Side-chain changes in a minibinder designed against a DUF123 protein

The target was a DUF123 domain-containing protein from a Poribacteria bacterium, and the sequence used may represent one domain of it. Its site comprised a helix bearing both nonpolar and charged side chains, the neighbouring strands, and loops that included the N-terminus.

Target sequence: MEIPSIVIIGDDSQAGTYFLRIHLKKNTTLKFGRFKKGKRILLPAGDYIYIGSALSEKGATSLARRLIRHATRSGDKPPHPIREKMINRFSERGLGPRDLLPKRGKTLHWNVDFLLDLSSAELVNIFAIRSAERLENRLAKRLEQDPHTEIIEPGLGANDTPGNTHLLRIRKNRMGWTSLTDTVKVVLEENALNQTNDVKD

Starting binder sequence: SPEDERAFREVLLPYLLQVLYDLIKEYRKVKAGADGGSAAGKERMARLKSQIRQVSSVMDQIIREGEEAEAEEEAAAQ

Structure prediction before any mutation:
Amino acid sequence: MEIPSIVIIGDDSQAGTYFLRIHLKKNTTLKFGRFKKGKRILLPAGDYIYIGSALSEKGATSLARRLIRHATRSGDKPPHPIREKMINRFSERGLGPRDLLPKRGKTLHWNVDFLLDLSSAELVNIFAIRSAERLENRLAKRLEQDPHTEIIEPGLGANDTPGNTHLLRIRKNRMGWTSLTDTVKVVLEENALNQTNDVKD
Amino acid sequence: SPEDERAFREVLLPYLLQVLYDLIKEYRKVKAGADGGSAAGKERMARLKSQIRQVSSVMDQIIREGEEAEAEEEAAAQ
Repeated sequence: MEIPSIVIIGDDSQAGTYFLRIHLKKNTTLKFGRFKKGKRILLPAGDYIYIGSALSEKGATSLARRLIRHATRSGDKPPHPIREKMINRFSERGLGPRDLLPKRGKTLHWNVDFLLDLSSAELVNIFAIRSAERLENRLAKRLEQDPHTEIIEPGLGANDTPGNTHLLRIRKNRMGWTSLTDTVKVVLEENALNQTNDVKD
Repeated sequence: SPEDERAFREVLLPYLLQVLYDLIKEYRKVKAGADGGSAAGKERMARLKSQIRQVSSVMDQIIREGEEAEAEEEAAAQ
């Protein structure tokens, strides 16, 4: 029985929240665009987890298009190997339009783009939750508190929103789908069982 | 084997999470719908809540067993 590289929870939203597991082959010093005025950040070799969301039902900020974009590098660089599997699996699940294959390499824009564009970095796993709900910040908070994660640079990966860190280093072999499933389970239960509190204006 | 047990949990848990997700979605639909305040709707919500707790409890047990197995492997590797 193989451990799945792609997990998709839910079956009818084109919006969602997602985790990317990224493997970095060697210690790398990197600027994340203009993040912290171009600060050079040392990233030790190892595995990283990124939390993001794509909360539109269509277009560039829908879940399928966002995830395929993450698996796509800039210029003529080859895409991450998982991209072909993602396109096939998304088609099987009715996630996104039929033609998800990008015509060009991406333009680097978000913080995580700069990491994923490295030849020494590989997108190895995705875990997606199909939902229009805003889950990203709560999931990021819980992952920051997880004993198997480490903050390399506070706020890294949190686009324009101040708060928690959305790109974290993880201990290898300790952040499989078991840990992510537990985190997602707890957040989903909190929303469902406490929804009356959230509806109050 | 330990590797096979871990692989099984890594497949089983996302499946159970899908079940949990579907139950939560139905619970929210009933709560928000026209029947949410009716006696029938309240009874349906109570059943769904019980089912959510049952699935959640099974998942908690599997997660705990997985964490114990990993701790034993880590201790043995030292």

All structures and binding outcomes described here came from computation, and none was measured.

The 78-residue binder met the site with two helices. The first laid Leu13, Leu17, Leu20, Tyr21 and Ile24 against the target's helix and strands, while the second brought Ser56, Met59 and Asp60 around target Lys185. Each variant was made from and compared with the baseline, the best design up to that point, which was initially the starting binder.

The variant Ser56→Trp/Met59→Gln greatly reduced predicted binding. Ser56 had hydrogen-bonded to target Lys185 and Glu189. Tryptophan kept only the Glu189 bond, although it lay against both residues and reached target Leu193, and Gln59 touched Lys185 much as methionine had. Binder Leu20 and Ile24 also lost contacts with the target helix, suggesting that the large ring fitted poorly, but the two changes were not separated.

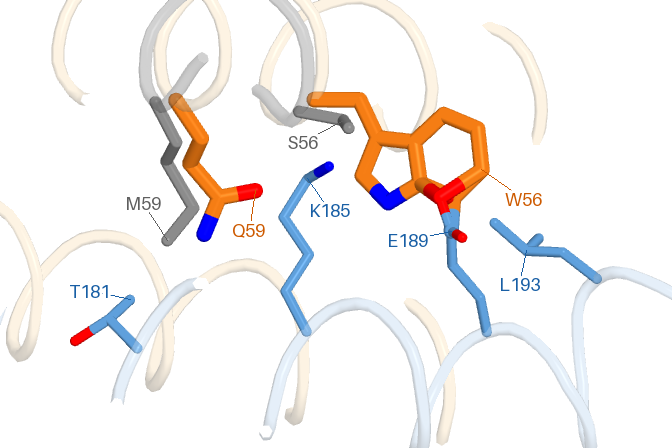
Ser56→Trp/Met59→Gln beside target Lys185, Glu189 and Leu193, with old side chains in gray, new ones in orange and target residues in blue. Dashes in these pictures mark polar contacts in a single prediction; the discussion ignores those that don't recur across predictions.

With Leu13→Met/Ile24→Val/Lys25→Arg, all in the first helix, predicted binding was essentially unchanged. Methionine retained leucine's contacts with target Thr178 and Thr181. The shorter valine gave up target Leu188 and Glu189 but kept Ala192, whereas arginine paired with target Asp11 as well as Asp12. The losses and gains may have offset one another, or each may have mattered little.

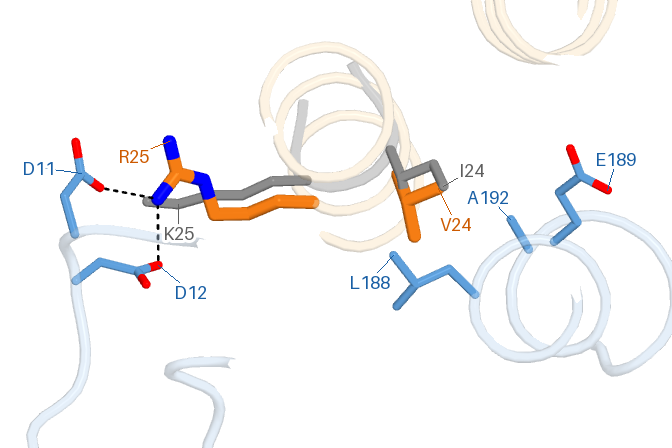
Ile24→Val/Lys25→Arg with target Asp11, Asp12, Leu188, Glu189 and Ala192.

Gln18→Lys/Met59→Arg made the design far less likely to bind, by the model. Gln18 had hydrogen-bonded to the backbone of target Gly10, and Met59 had rested against target Lys185. The variant could not be placed reliably, so its contacts were unknown. Repulsion between the arginine and Lys185 was one possible cause.

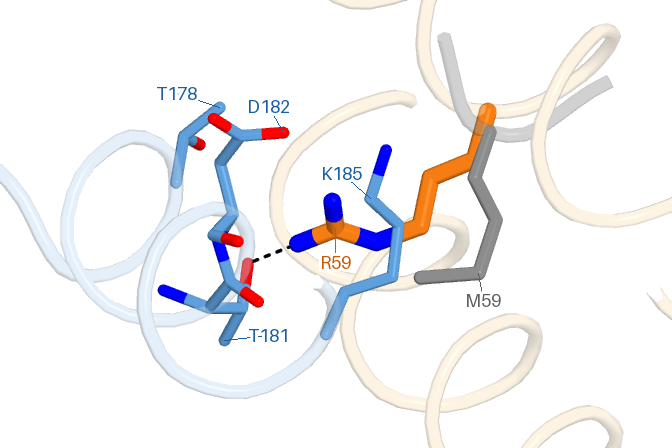
Met59→Arg with target Thr178, Thr181, Asp182 and Lys185.

Near the end of the second helix, Glu70→Asp/Glu74→Tyr left predicted binding about the same. Glu74 had only grazed target Arg174, and neither Glu70 nor the replacements made a lasting contact, so there was apparently little to lose.

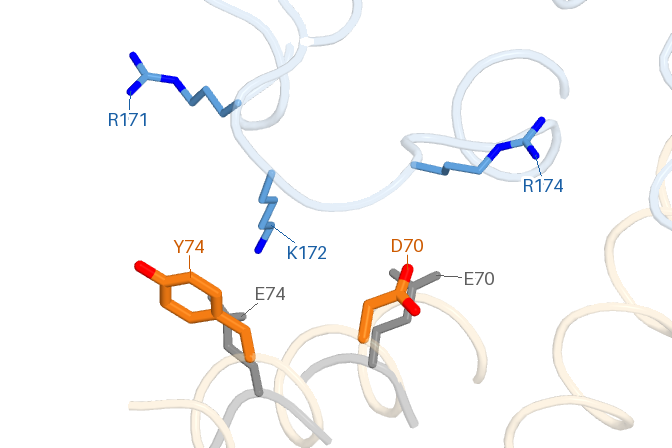
Glu70→Asp/Glu74→Tyr near target Arg171, Lys172 and Arg174.

Ser1→Gly/Glu70→Gln made no appreciable difference to the modelled interface. The binder's first residue had no stable partner in either form. Gln70 came to lie against target Arg174, but the variant was not retained.

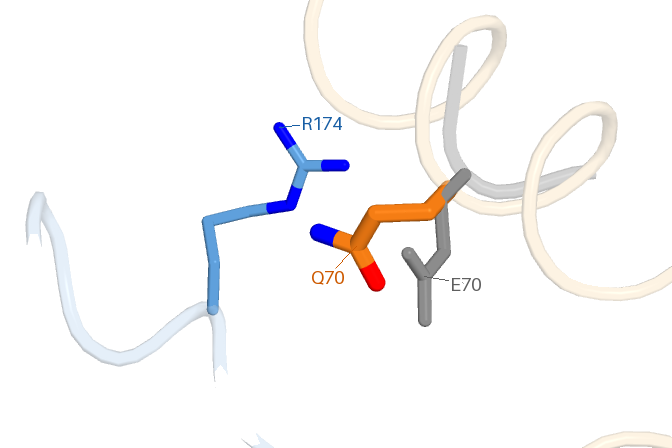
Glu70→Gln beside target Arg174.

Glu10→Tyr/Ser56→Tyr gave a poorer predicted binder. In the first helix, Glu10 had hydrogen-bonded to the backbone of target Trp177 and Thr178 and to the Thr178 side chain. Tyr10 lost those bonds while still touching target Ile3 and Trp177. Tyr56 covered target Lys185, Val186 and Glu189 without serine's hydrogen bonds. Added aromatic surface seemed not to compensate for the polar contacts removed.

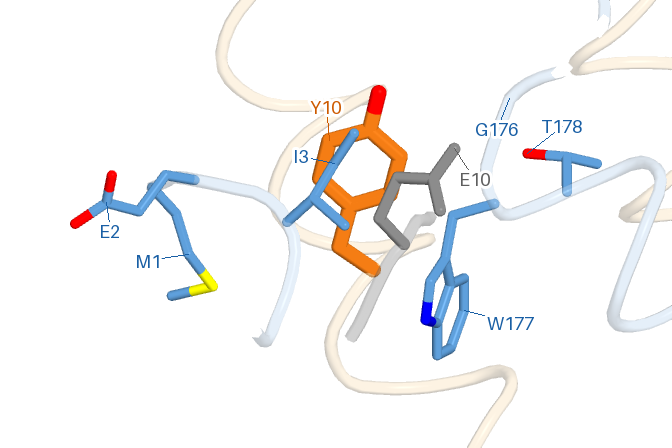
Glu10→Tyr with target Ile3, Gly176, Trp177 and Thr178.

At the same positions, Glu10→Ser/Ser56→Gln was predicted to destabilize the complex. Ser10 reached only target Ile3, and Gln56 hydrogen-bonded to target Glu189 but no longer to Lys185. Keeping both side chains polar was therefore insufficient, although either change could have been responsible.

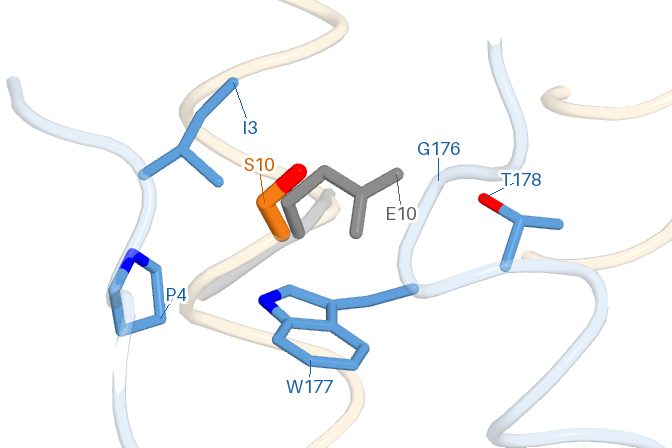
Glu10→Ser with target Ile3, Pro4, Trp177 and Thr178.

With Leu13→Glu/Pro14→Ser/Ser56→Thr, the modelled interface deteriorated sharply. Glu13 gained hydrogen bonds to target Thr178 and Thr181, and position 14 remained in marginal contact with target Val7 and Ile9. Thr56 touched target Lys185 and Glu189 but, despite its hydroxyl group, bonded to neither. That loss may have contributed, as may the cost of stripping water from a carboxylate placed where leucine had been.

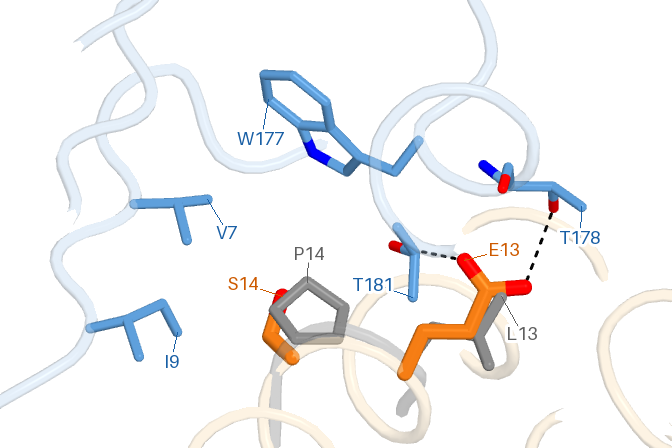
Leu13→Glu/Pro14→Ser with target Val7, Ile9, Thr178 and Thr181.

Glu10→Gly/Pro14→Ser left predicted binding roughly unchanged. Glycine gave up all of Glu10's contacts, including the hydrogen bonds to target Trp177 and Thr178, and Ser14 merely brushed target Val7 and Ile9. Those bonds thus appeared dispensable. By inference, the earlier losses involving Glu10 or Pro14 owed more to the accompanying changes at positions 56 and 13.

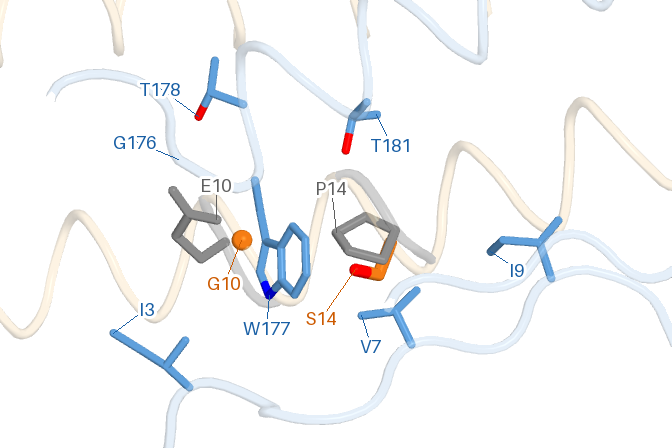
Glu10→Gly/Pro14→Ser with target Ile3, Val7, Ile9, Trp177 and Thr178.

Glu10→Gln/Leu17→Met/Ser56→Ala produced a much poorer predicted binder. Gln10 kept only target Ile3. Leu17 had nestled among target Ile9, Phe127, Thr181, Val184 and Lys185, and methionine lost the Phe127 contact. Alanine could not supply serine's hydrogen bonds, so excess bulk at position 56 could not explain all the losses. Every Ser56 replacement had removed the bond to target Lys185, making this a plausible common factor, though Ser56 was never changed alone.

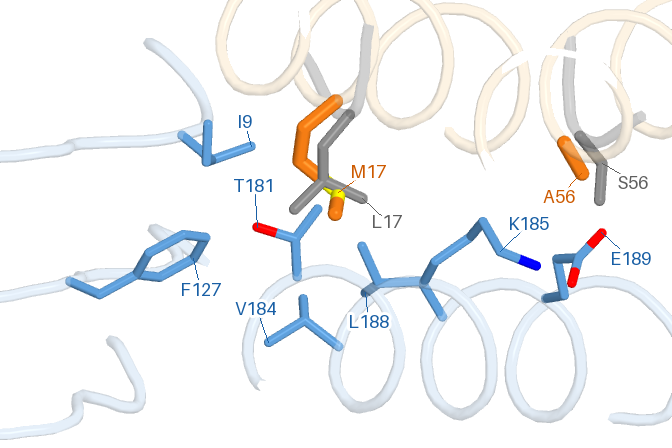
Leu17→Met/Ser56→Ala with target Ile9, Phe127, Val184, Lys185 and Glu189.

Val11→Asn/Arg28→Lys, toward opposite ends of the first helix, improved predicted binding. Asn11 preserved valine's contact with target Met1 and added a hydrogen bond to the backbone of target Glu2, which a nonpolar side chain could not make. Lys28 kept the salt bridge to target Glu133 and touched Ala192, giving up arginine's contacts with Asn191. The new bond offered a reasonable explanation, but neither change was isolated. Both were carried forward in the new baseline.

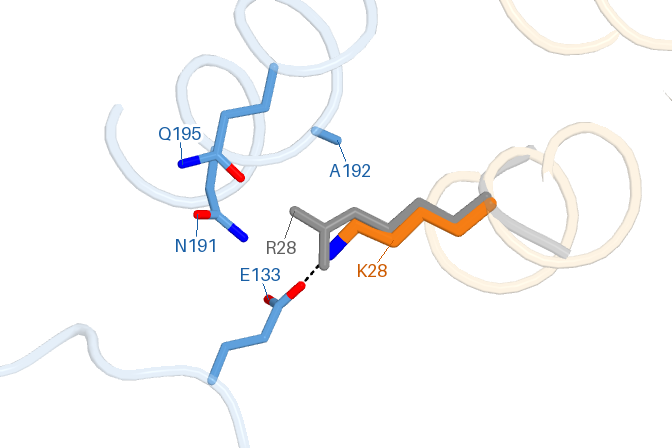
Arg28→Lys with target Glu133, Asn191, Ala192 and Gln195.

Pro14→Ile/Glu67→Tyr/Glu70→Gln was predicted to stabilize the complex. In the baseline, Pro14 had rested only on target Val7, whereas isoleucine spanned the nonpolar patch of Pro4, Val7 and Trp177. Tyr67 replaced a negative charge near target Asp182 with a hydrogen bond to it, and also touched Ser179. Gln70 hydrogen-bonded to the backbone of target Arg174. Fuller hydrophobic packing and relief of repulsion may both have helped, while Gln70 had brought no gain in an earlier variant. All three changes entered the baseline.

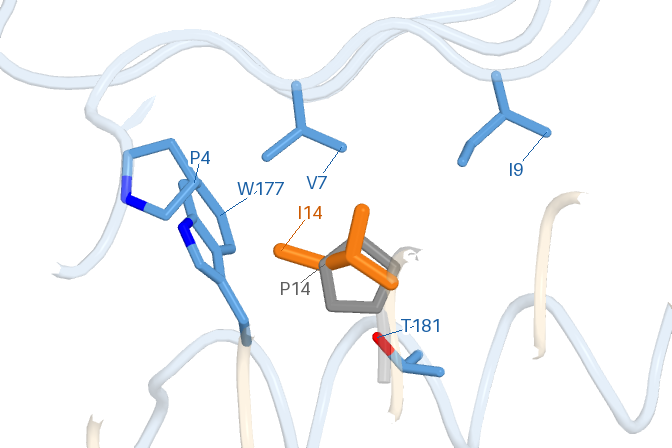
Pro14→Ile with target Pro4, Val7, Ile9 and Trp177.

For Leu20→Phe/Ile63→Thr/Tyr67→Lys, predicted binding stayed level with this baseline. Phe20 added target Leu188 to its contacts with Lys185 and Glu189, and Thr63 remained against Thr178 and Asp182. Lys67 lost tyrosine's contacts, which suggested either compensation elsewhere or that avoiding an acid there mattered more than the ring. Binder Ser56 lost its bond to target Glu189 while remaining bonded to Lys185, consistent with the lysine being its more important partner.

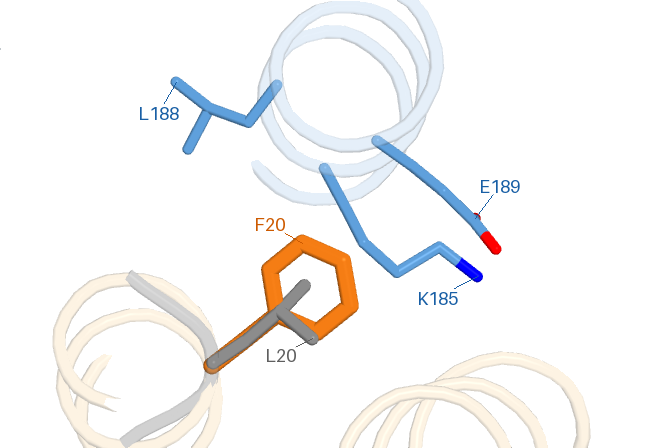
Leu20→Phe with target Lys185, Leu188 and Glu189.

Gln18→Met/Leu20→Lys/Lys25→Glu reduced predicted binding. The binder adopted a different pose, in which Met18 lay against target Arg142, Leu143 and Asp146 instead of Gly10, and Lys20 touched Leu188. Glu25 lost lysine's salt bridges to target Asp11 and Asp12. The original pose would have put Lys20 near target Lys185 and Glu25 near those aspartates, so repulsion between like charges may have driven the shift.

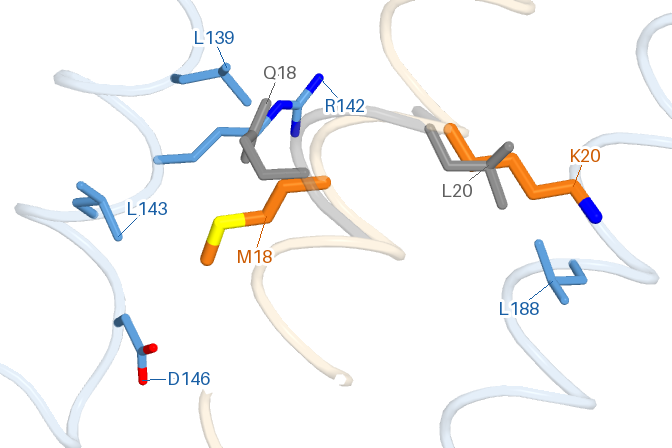
Gln18→Met/Leu20→Lys with target Arg142, Leu143, Asp146 and Leu188, the old binder superimposed on the new pose.

Asp60→Asn/Glu65→Gln was about as likely to bind as the baseline, by the model. Asn60 exchanged a salt bridge to target Lys185 for a hydrogen bond, and position 65 had no persistent contact before or after. A neutral polar partner for the lysine appeared adequate at position 60.

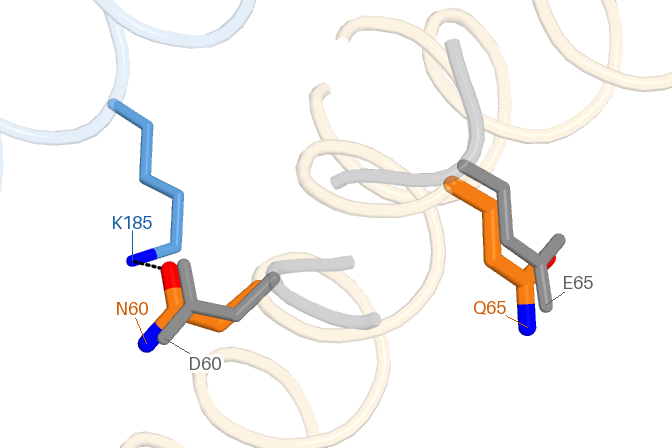
Asp60→Asn/Glu65→Gln with target Lys185.

Lys25→Val/Glu74→Tyr had little effect on predicted binding. Lys25 had formed salt bridges with target Asp11 and Asp12, and in this baseline Glu74 had paired with target Arg174. Neither replacement engaged the target steadily, so the contacts did not explain the result. Ion pairs at the edge of an interface often contribute little, because water competes for both partners.

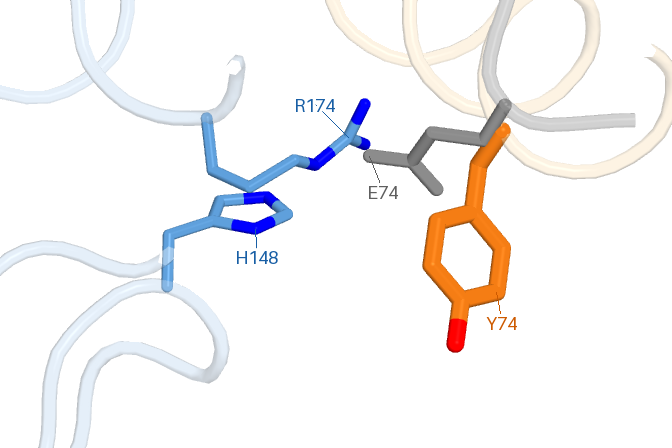
Glu74→Tyr near target His148 and Arg174.

With Ile14→Leu/Lys28→Ser, the modelled interface neither improved nor deteriorated appreciably. Leucine covered target Pro4, Val7 and Trp177, as isoleucine had, and also reached Phe127. Ser28 lost the salt bridge to target Glu133 and the contact with Ala192. Either aliphatic residue seemed to suit position 14, and any cost at position 28 was small or offset.

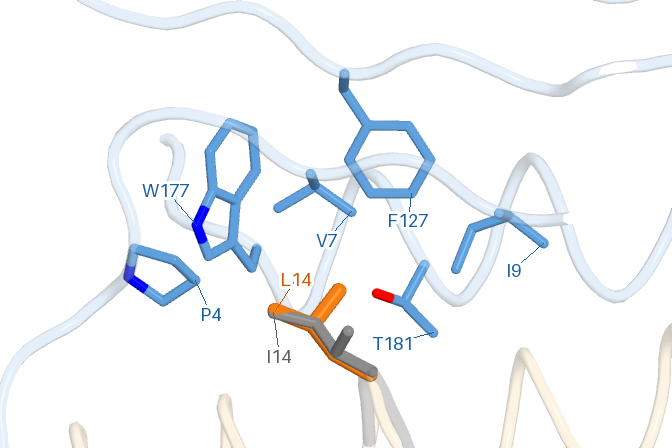
Ile14→Leu with target Pro4, Val7, Phe127 and Trp177.

Ile14→Ala/Leu17→Asp/Tyr67→Leu severely reduced predicted binding, and no dependable arrangement of the complex emerged. Alanine offered little surface for the patch that Ile14 had covered, and leucine could not reproduce Tyr67's hydrogen bond to target Asp182. Aspartate would have put a charge among target Ile9, Phe127 and Val184. This was chemically the likeliest cause, although the changes were not tested separately.

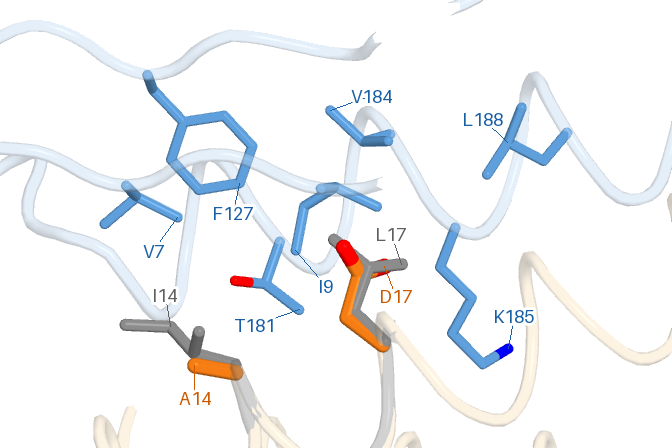
Ile14→Ala/Leu17→Asp with target Val7, Ile9, Phe127 and Val184, the variant superimposed on the baseline's pose.

The best design overall carried Val11→Asn/Pro14→Ile/Arg28→Lys/Glu67→Tyr/Glu70→Gln. It was a far better predicted binder than the starting design, and its interface was modelled with confidence.

Final binder sequence: SPEDERAFRENLLIYLLQVLYDLIKEYKKVKAGADGGSAAGKERMARLKSQIRQVSSVMDQIIREGYEAQAEEEAAAQ

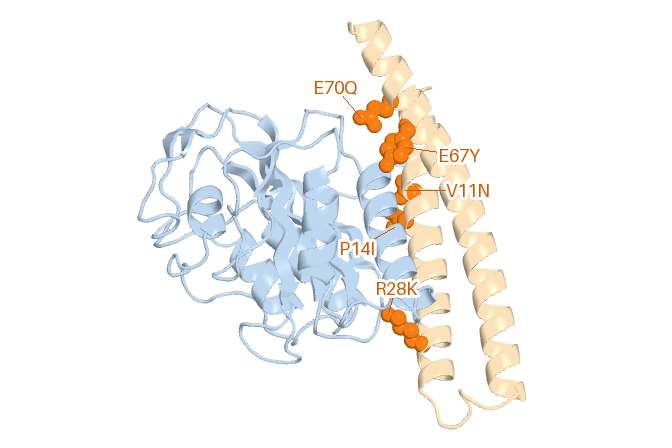
The final complex, with the target in pale blue, the binder in pale orange and side chains differing from the start as orange spheres.

Taken together, the predictions favored a nonpolar face on the binder's first helix. Leu17 sat at its centre against target Ile9, Phe127 and Val184, with isoleucine or leucine at position 14 covering target Pro4, Val7 and Trp177. Binder positions 13, 20 and 24 tolerated the hydrophobic alternatives tried. On the second helix, the predictions favored serine at position 56, hydrogen-bonded to target Lys185, with Met59 beside it and aspartate or asparagine at position 60. They also favored designs with Asn11 reaching the target's N-terminal backbone and a non-acidic residue at position 67, although these preferences were inferred from combined changes.

The contacts of binder Glu10 and the outer salt bridges at positions 25, 28 and 74 could be given up at little predicted cost. The changes to avoid, by the model, were replacing Ser56, introducing charge at binder positions 13, 17 or 20, and setting like charges against target Lys185, Asp182 or the Asp11–Asp12 loop.